A nanobody against a helical surface of bacterial Peptidase M23

An aspartate at the centre of a long acidic stripe was the most distinctive residue of the site on the target, bacterial Peptidase M23. Beside that stripe ran a second helical stretch, bearing several arginines and a few nonpolar side chains. The binder was a 124-residue nanobody, numbered here sequentially along its chain.

Target sequence: MLFAALTVATLSLAPAIHAQSGSDRVTAQDVKKETQALITTLKQYTADQRGEALKSAEQALKKLDGRIDELEERVDNNWDRMSAAARQKARANLRTLRQQRNDLAEVYGGFKNSSASAWEQMKKGFSDAYQAMSDAWEKAKGEYESDNK

Starting nanobody: QVQLQESGGGLEQAGDSLRLSCAASGLTFIFDALGWFRQAPGKEREFVAYIRLGTGRTYYTNSVKGRFTISRDNAKNTVYLQMNSLKPEDTAVYYCARVDQDYDYRRNPKADYWGQGTQVTVSS

Backbone model:
Amino acid sequence: MLFAALTVATLSLAPAIHAQSGSDRVTAQDVKKETQALITTLKQYTADQRGEALKSAEQALKKLDGRIDELEERVDNNWDRMSAAARQKARANLRTLRQQRNDLAEVYGGFKNSSASAWEQMKKGFSDAYQAMSDAWEKAKGEYESDNK
Amino acid sequence: QVQLQESGGGLEQAGDSLRLSCAASGLTFIFDALGWFRQAPGKEREFVAYIRLGTGRTYYTNSVKGRFTISRDNAKNTVYLQMNSLKPEDTAVYYCARVDQDYDYRRNPKADYWGQGTQVTVSS
């Protein structure tokens, strides 16, 4: 309580309600469900359905990149209110996340260019890398929220 | 190896428009960000704009916001800077660059690869 009752009434209720709208629509549970759905869908595709599988993977990669970008934006918007320790942790976590994103892109390149004889191996490799990236995003988001709420 | 080649610089009058192009090679990731930096005579190199190649999301320095537009053509591995309503203070060597995403690049954009630069001169 910084000042008289007037400041409490104006500061504590209305701004907090509007400040939360729209910024946290995607949850860790949503990402877990989407990841399992993608992996299940990819398991069903044969080499003859390579075009469908690659389209699904590309769409998932674009969504994941958008989520990384959204987390980076949240960190940027909150930066001036963060302690030095929180800033250092957020920077390290985002660096790790970007590296894993880059690793996933390389695996996707191999998946995209795979032969029919390598199809099952490359499909599994992409699915595993996507799961790992999804897990890394969940961890980075969760640690950010834990440290800055 | 990343290689960046700018083109489209030249001499323009204030109020004119100019489009710069950056042909890129050696990019292996759809997650890269490419951008433009500029260096006026006697000044330090400064950020102008960048675009994330995967999402198409753009960022601009305040002095060019509303006048410059960055765009991409991923099929051609090319990024464009459309510069409208040019001013004499836009006179600089313009560099295409890959944005270094290892830290807070949105607040303080840095680059880890640079092109050779293209001269833009705007007379009053």
């Amino acid at each position: 309580m910084l000042f008289a009752a007037l400041t409490v009434a104006t500061l504590s209720l209305a701004p907090a309600i509007h400040a939360q709208s729209g910024s946290d629509r995607v949850t860790a549970q949503d990402v877990k469900k989407e990841t399992q759905a993608l992996i299940t869908t990819l398991k069903q595709y044969t080499a003859d359905q390579r075009g469908e599988a690659l389209k699904s993977a590309e769409q998932a990669l674009k969504k994941l990149d958008g989520r990384i970008d959204e987390l980076e934006e949240r960190v940027d918007n909150n930066w001036d209110r963060m302690s030095a320790a929180a800033r250092q942790k957020a920077r390290a976590n985002l660096r790790t996340l970007r590296q894993q994103r880059n690793d996933l892109a390389e695996v996707y390149g191999g998946f995209k260019n795979s032969s029919a004889s390598a199809w099952e191996q490359m499909k599994k490799g992409f699915s595993d890398a996507y799961q790992a990236m999804s897990d890394a995003w969940e961890k980075a988001k969760g640690e950010y929220e834990s440290d800055n709420k | 190896q990343v290689q960046l080649q700018e083109s489209g610089g030249g001499l323009e009058q204030a109020g004119d428009s100019l489009r710069l192009s950056c042909a890129a090679s050696g990019l292996t990731f759809i997650f890269d960000a490419l951008g433009w930096f500029r260096q006026a005579p006697g000044k330090e190199r400064e950020f102008v704009a960048y675009i994330r190649l995967g999402t198409g999301r753009t960022y601009y320095t305040n002095s060019v916001k509303g006048r410059f537009t960055i765009s991409r053509d991923n099929a051609k591995n090319t990024v464009y800077l459309q510069m409208n309503s040019l001013k004499p203070e836009d006179t600089a060597v313009y560099y295409c660059a890959r944005v270094d995403q290892d830290y807070d690049y949105r607040r303080n954009p840095k680059a880890d690869y640079w092109g050779q630069g293209t001269q833009v001169t705007v007379s009053s």

The central aspartate was target D69, flanked by D65, E72, E73 and D76. At the outset, binder R52 and R57 in CDR2 and R106 in CDR3 formed salt bridges with it, while F31 in CDR1 rested against target D65, R101 and A105. Every structure and outcome described here reflects how a predictive model saw the interface, and none was measured in a laboratory. Each trial applied mutations to the nanobody that was best so far, called the parent, and was compared with it.

In the first trial, R107Y, the modelled interface deteriorated. Binder R107 in CDR3 had lain against target D76 and W79 and formed a salt bridge with D80, whereas the tyrosine variant could not be placed reliably. An aromatic ring might suit a neighbouring tryptophan, but it probably could not replace a positive charge between aspartates.

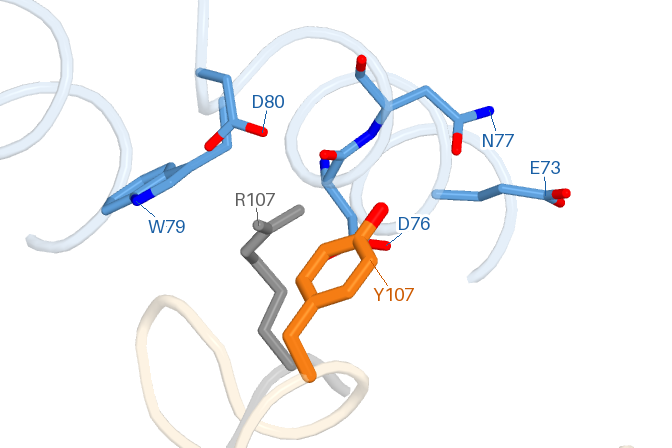
R107Y laid onto the earlier pose near target D76, W79 and D80, with the old side chain gray, the new one orange and target residues blue. In every panel, a dashed line is a polar contact in that particular model; the text follows the consensus of the predictions, so the two can differ.

R52H also made binding less likely, by the model. Binder R52 had bridged to target D65, D69 and E72, despite lying near the like charge of target R101. With histidine, no dependable pose emerged. Being shorter and mostly uncharged at neutral pH, it was presumably a poor partner for these carboxylates.

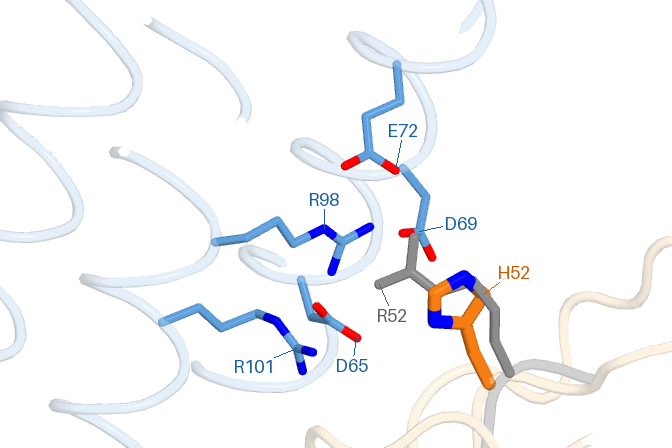
R52H beside target D65, D69, E72 and R101.

F29Y left the modelled interface about as good as before. Neither ring at this CDR1 position touched the target consistently, so the added hydroxyl had no evident partner. Binder R57 gained contact with target D69 while binder R106 lost its salt bridge there, and the parent was retained.

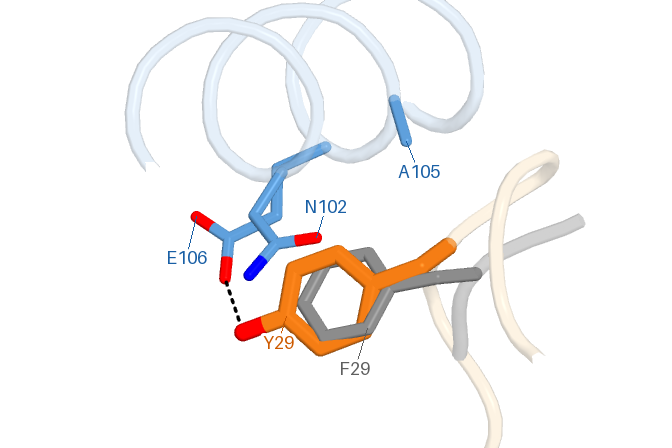
F29Y with target N102, A105 and E106.

With Q101D+R107K, the modelled interface deteriorated. Binder Q101 in CDR3 had hydrogen bonded through its backbone to target R98, and binder R107 had engaged D76, W79 and D80. The variant's position was too uncertain to assign contacts. Lysine preserved the charge at 107 but not arginine's flat, hydrogen-bonding tip; either that difference or the new aspartate could have been responsible.

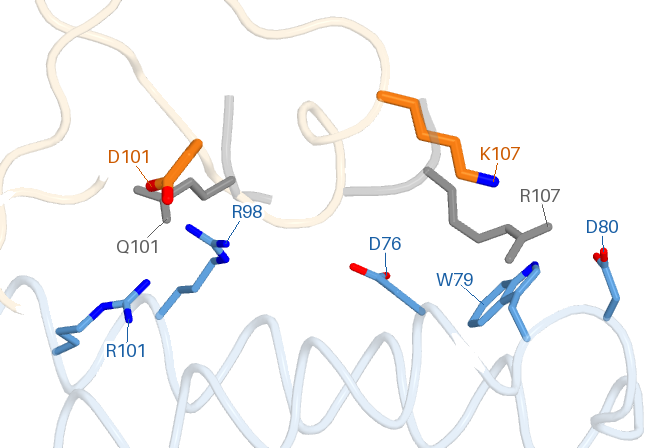
Q101D+R107K with target D76, W79, D80, R98 and R101.

F29L made no appreciable difference to predicted binding and was not kept. Like phenylalanine and tyrosine, leucine found no lasting contact with the target. Salt bridges from binder R52 to target E72 and from binder R107 to target D80 disappeared, suggesting that these particular pairings were dispensable.

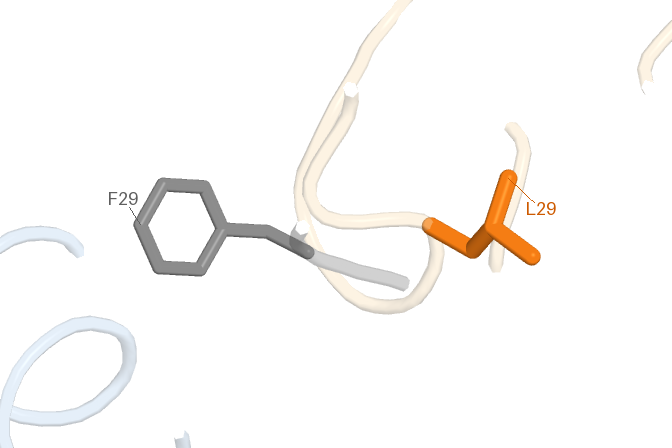
F29L, with the old binder laid onto the new pose and no target residue close enough to be drawn.

The R57E variant was less likely to bind, by the model. Binder R57 had formed salt bridges with target D69 and E73, and reversing its charge left the complex without a well-defined arrangement. Repulsion between the new glutamate and the acidic stripe was the simplest explanation.

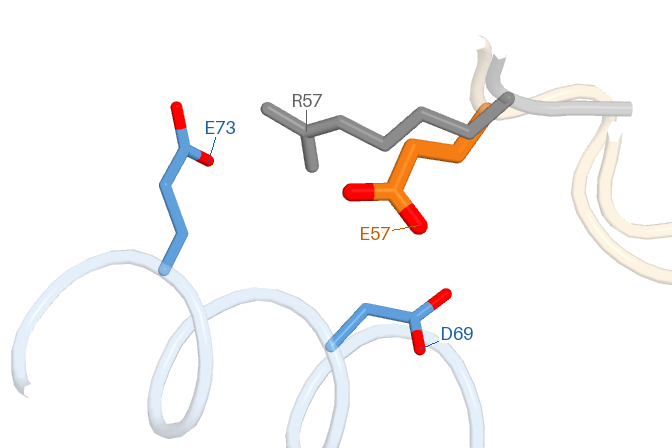
R57E with target D69 and E73.

After R52K, the modelled interface held level, and the parent stayed. Lysine retained the salt bridges to target D65 and D69, though not to E72. Binder R57 and R106 also lost their bridges to D69, and R107 left target W79. Set beside the histidine result, this suggested that position 52 needed a long, positively charged side chain more than it needed arginine specifically.

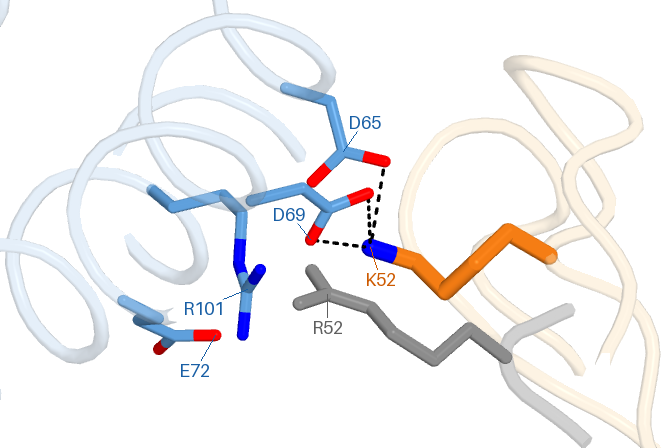
R52K with target D65, D69, E72 and R101.

R52G caused the modelled interface to deteriorate. Glycine removed the side chain that had reached target D65, D69 and E72, and the model could no longer settle on a placement. Any relief from repulsion by target R101 was apparently outweighed by the lost attraction.

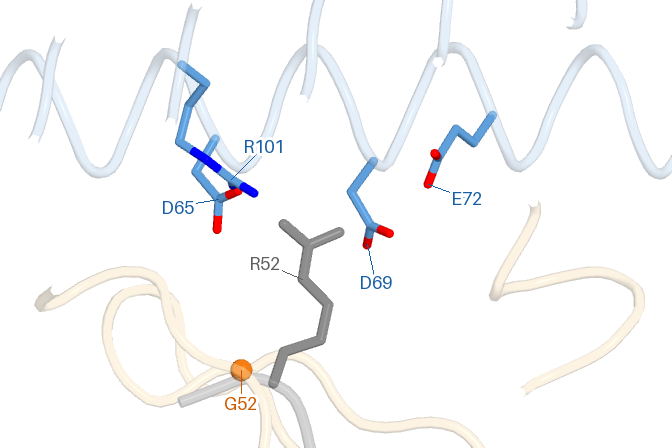
R52G with target D65, D69, E72 and R101.

Y103L was neither more nor less likely to bind, by the model, and was set aside. Binder Y103 in CDR3 had only grazed target R91 and R98, and leucine merely brushed R98 in a shifted pose. The ring seemed to have contributed little that could be lost.

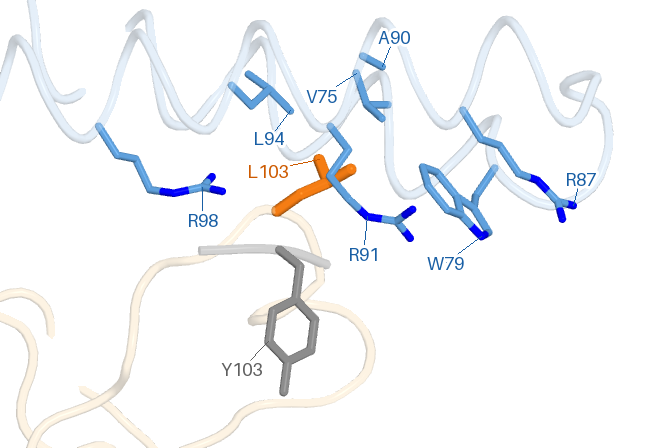
Y103L near target R91, L94 and R98.

With F31L, the modelled interface improved. Leucine kept phenylalanine's contacts with target D65, R101 and A105 and added target L61 and L104. A compact, branched side chain plausibly fitted this nonpolar patch better than a rigid ring. The gain came despite the loss of bridges from binder R52 to target E72 and from binder R107 to target D80, and this variant became the parent.

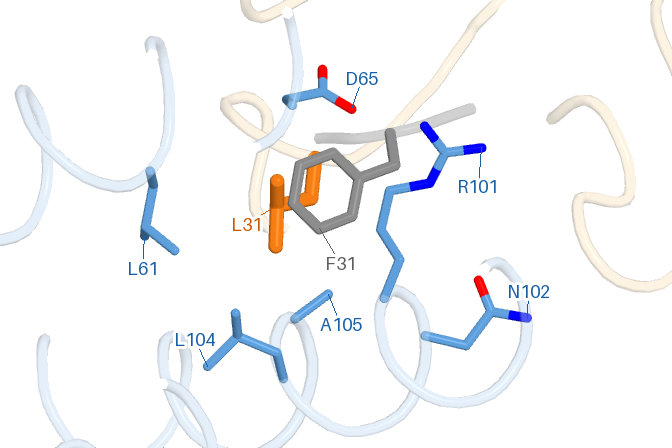
F31L among target L61, D65, R101, L104 and A105.

L31F+D104I lowered the modelled likelihood of binding, and no trustworthy pose remained. The first mutation undid the leucine that had reached target L61 and L104, which probably accounted for some of the loss. The second removed a CDR3 aspartate that, in this parent, paired with target R91 while lying near the like charge of target D76. Its share could not be separated.

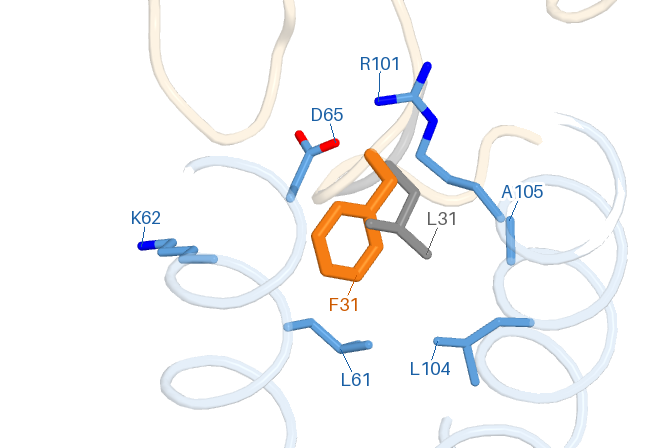
L31F laid onto the earlier pose near target L61, R101, L104 and A105.

The modelled interface deteriorated with T28L+R107I. Binder T28 in CDR1 had rested against target A105 and Y108, while binder R107 had touched W79 and bridged to D76, close to the like charge of target R91. The variant had no clear docking position. Losing the arginine was a plausible cause, in keeping with the earlier replacements at 107, but T28L was never tested alone.

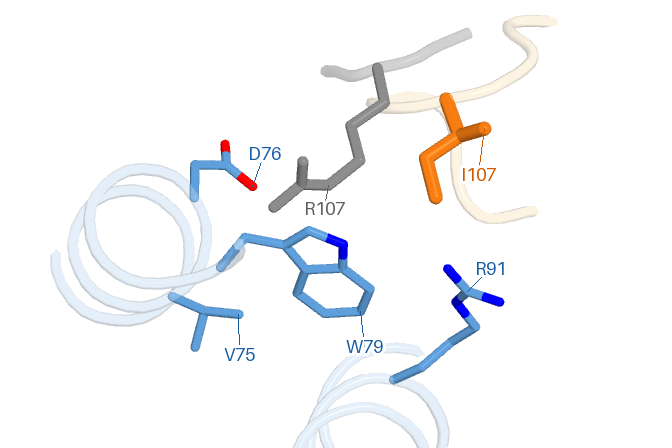
R107I near target V75, D76, W79 and R91.

G54N+D104E was more likely to bind, by the model. Binder G54 in CDR2 had scarcely reached target K62, whereas asparagine lay against it and hydrogen bonded to its backbone and to target D65. Binder E104 had no persistent contact, giving up the aspartate's bridge to target R91 along with its proximity to D76. As the pose shifted, binder R52 and T55 settled against target D69 and R57 against E73, while binder I30, Q101 and Y105 lost contacts. The asparagine offered the more visible explanation, but neither mutation was isolated. Both were carried forward.

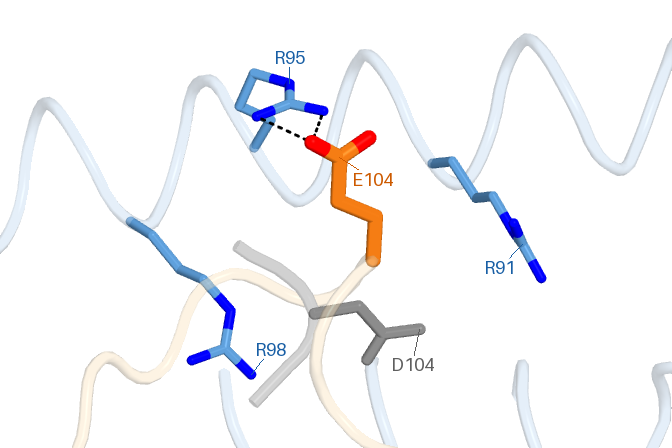
D104E with target R91, R95 and R98.

Q101N brought no real change in predicted binding, so glutamine was retained. The shorter amide kept the backbone hydrogen bond to target R98, made further contacts with R98 and N102, and hydrogen bonded to target R101. Binder Y105 reached target R91. These gains may have been offset as binder D102 lost its bridge to target R95 and binder R52 its close contact with D69.

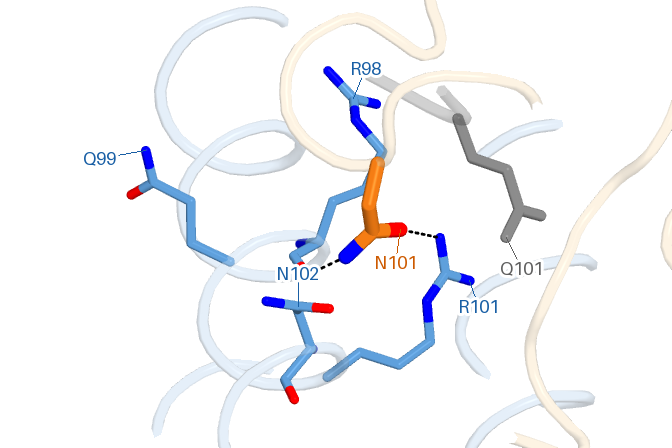
Q101N with target R98, R101 and N102.

R52S+R57Y made the modelled interface deteriorate sharply. Both arginines had formed salt bridges with target D69, and R57 with E73 as well. Serine hardly reached D69, tyrosine only leaned on E73, and binder L31 lost touch with target L61. The individual effects were unresolved, but stripping CDR2 of its charge pairing with the stripe was the likely cause.

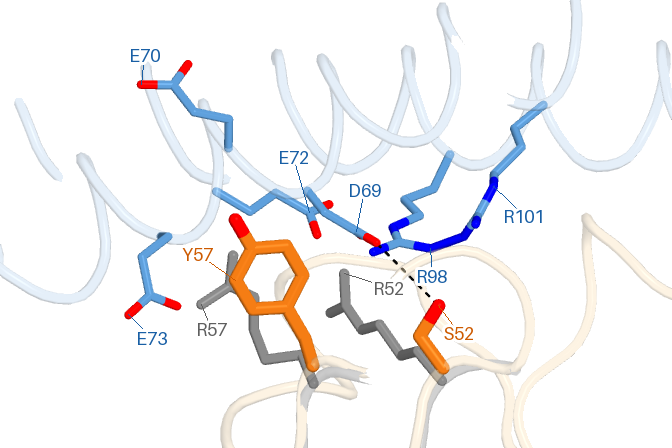
R52S+R57Y with target D69, E72 and E73.

L31I+Y103W left the modelled likelihood of binding essentially unchanged and was not adopted. Isoleucine kept target R101 and A105 but lost L61 and D65. Tryptophan extended the tyrosine's contact with target L94 to E72, V75 and D76, while binder I30 regained target E58 and binder R107 hydrogen bonded to the backbone of D76. Gains may have balanced losses, or neither mutation may have mattered much.

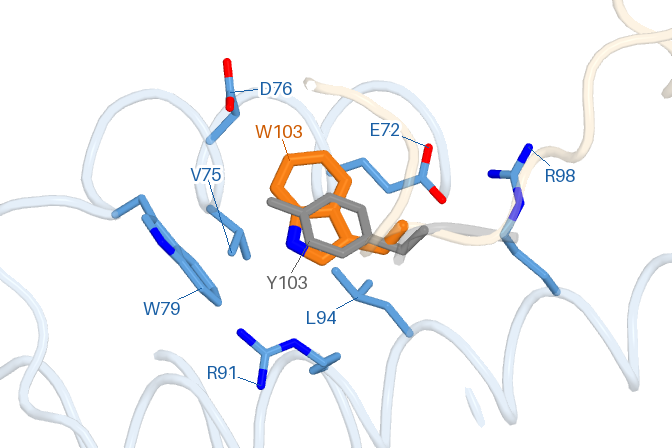
Y103W among target E72, V75, D76 and L94.

N54D was far less likely to bind, by the model, which found no convincing placement for it. Asparagine had hydrogen bonded to the backbone of target K62 and to D65. Aspartate has nearly the same shape, but it cannot donate those bonds and would put a negative charge beside D65. Since glycine had been tolerated here, repulsion probably mattered beyond the missing bonds.

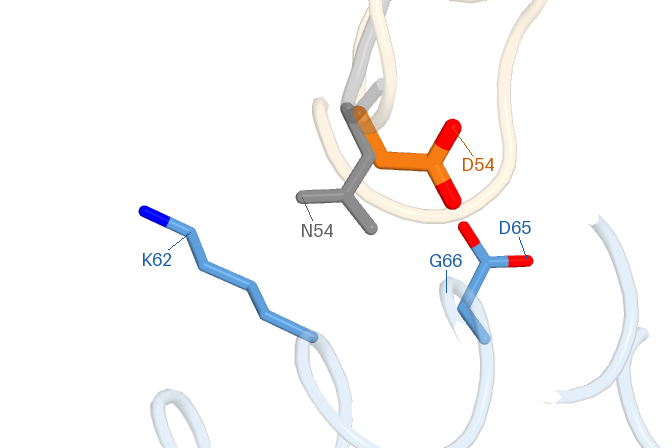
N54D laid onto the earlier pose near target K62, D65 and G66.

With D102R, the modelled interface improved. Binder D102 in CDR3 had formed a salt bridge with target R95, whereas arginine lay against target N102 in a shifted pose. Binder L31 exchanged target L61 for L104. Binder Q101 gave up its backbone bond to target R98 to touch and hydrogen bond with target R101, and binder R52 lost close contact with D69. The contacts did not clearly explain the gain, which may have come from the repositioning. The mutation was kept.

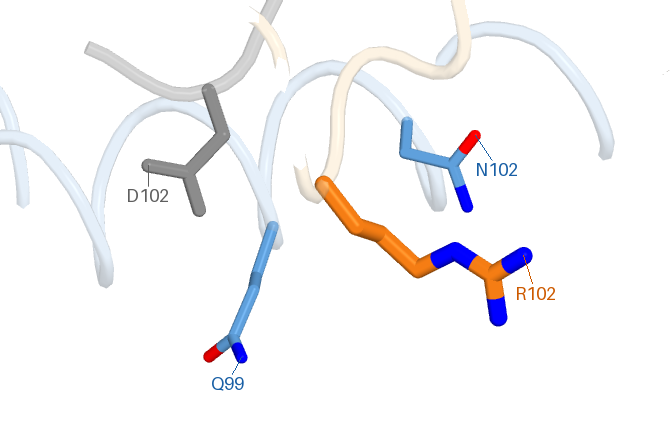
D102R near target Q99 and N102, with the old binder laid onto the new pose.

The best design overall therefore carried F31L+G54N+D102R+D104E. Its interface was predicted with confidence, and by the model it was far more likely to bind than the starting nanobody.

Final nanobody: QVQLQESGGGLEQAGDSLRLSCAASGLTFILDALGWFRQAPGKEREFVAYIRLNTGRTYYTNSVKGRFTISRDNAKNTVYLQMNSLKPEDTAVYYCARVDQRYEYRRNPKADYWGQGTQVTVSS

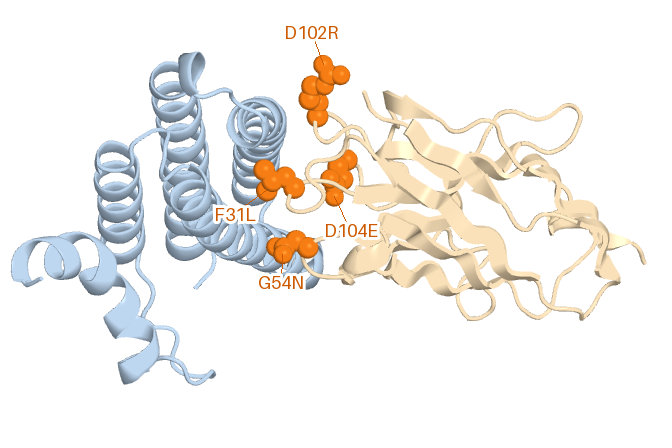
The whole final complex, with the target pale blue, the binder pale orange and side chains that differ from the start as orange spheres.

The predictions favored, above all, long positive side chains along the target's acidic stripe. In the final model, binder R52 paired with target D65, R57 with D69 and E73, and R106 and R107 with D76. Lysine was tolerated at 52, while position 106 was never varied. At the nonpolar patch, leucine was preferred to phenylalanine at binder position 31, where it met target L104 and A105, and neighbouring binder I30 covered target L61 and Y108. A neutral hydrogen-bond donor suited position 54, facing target K62 and D65.

Along the target's arginine-bearing stretch, the predictions accepted either amide at binder position 101 and favored arginine over aspartate at 102. Binder E104 ended up paired with target R101, although its own contribution remained uncertain, and the changes at 29 and 103 brought no benefit. What the predictions most clearly advised against was an acid at binder position 54 or 57, a short or uncharged residue at 52, and the loss of arginine at 107.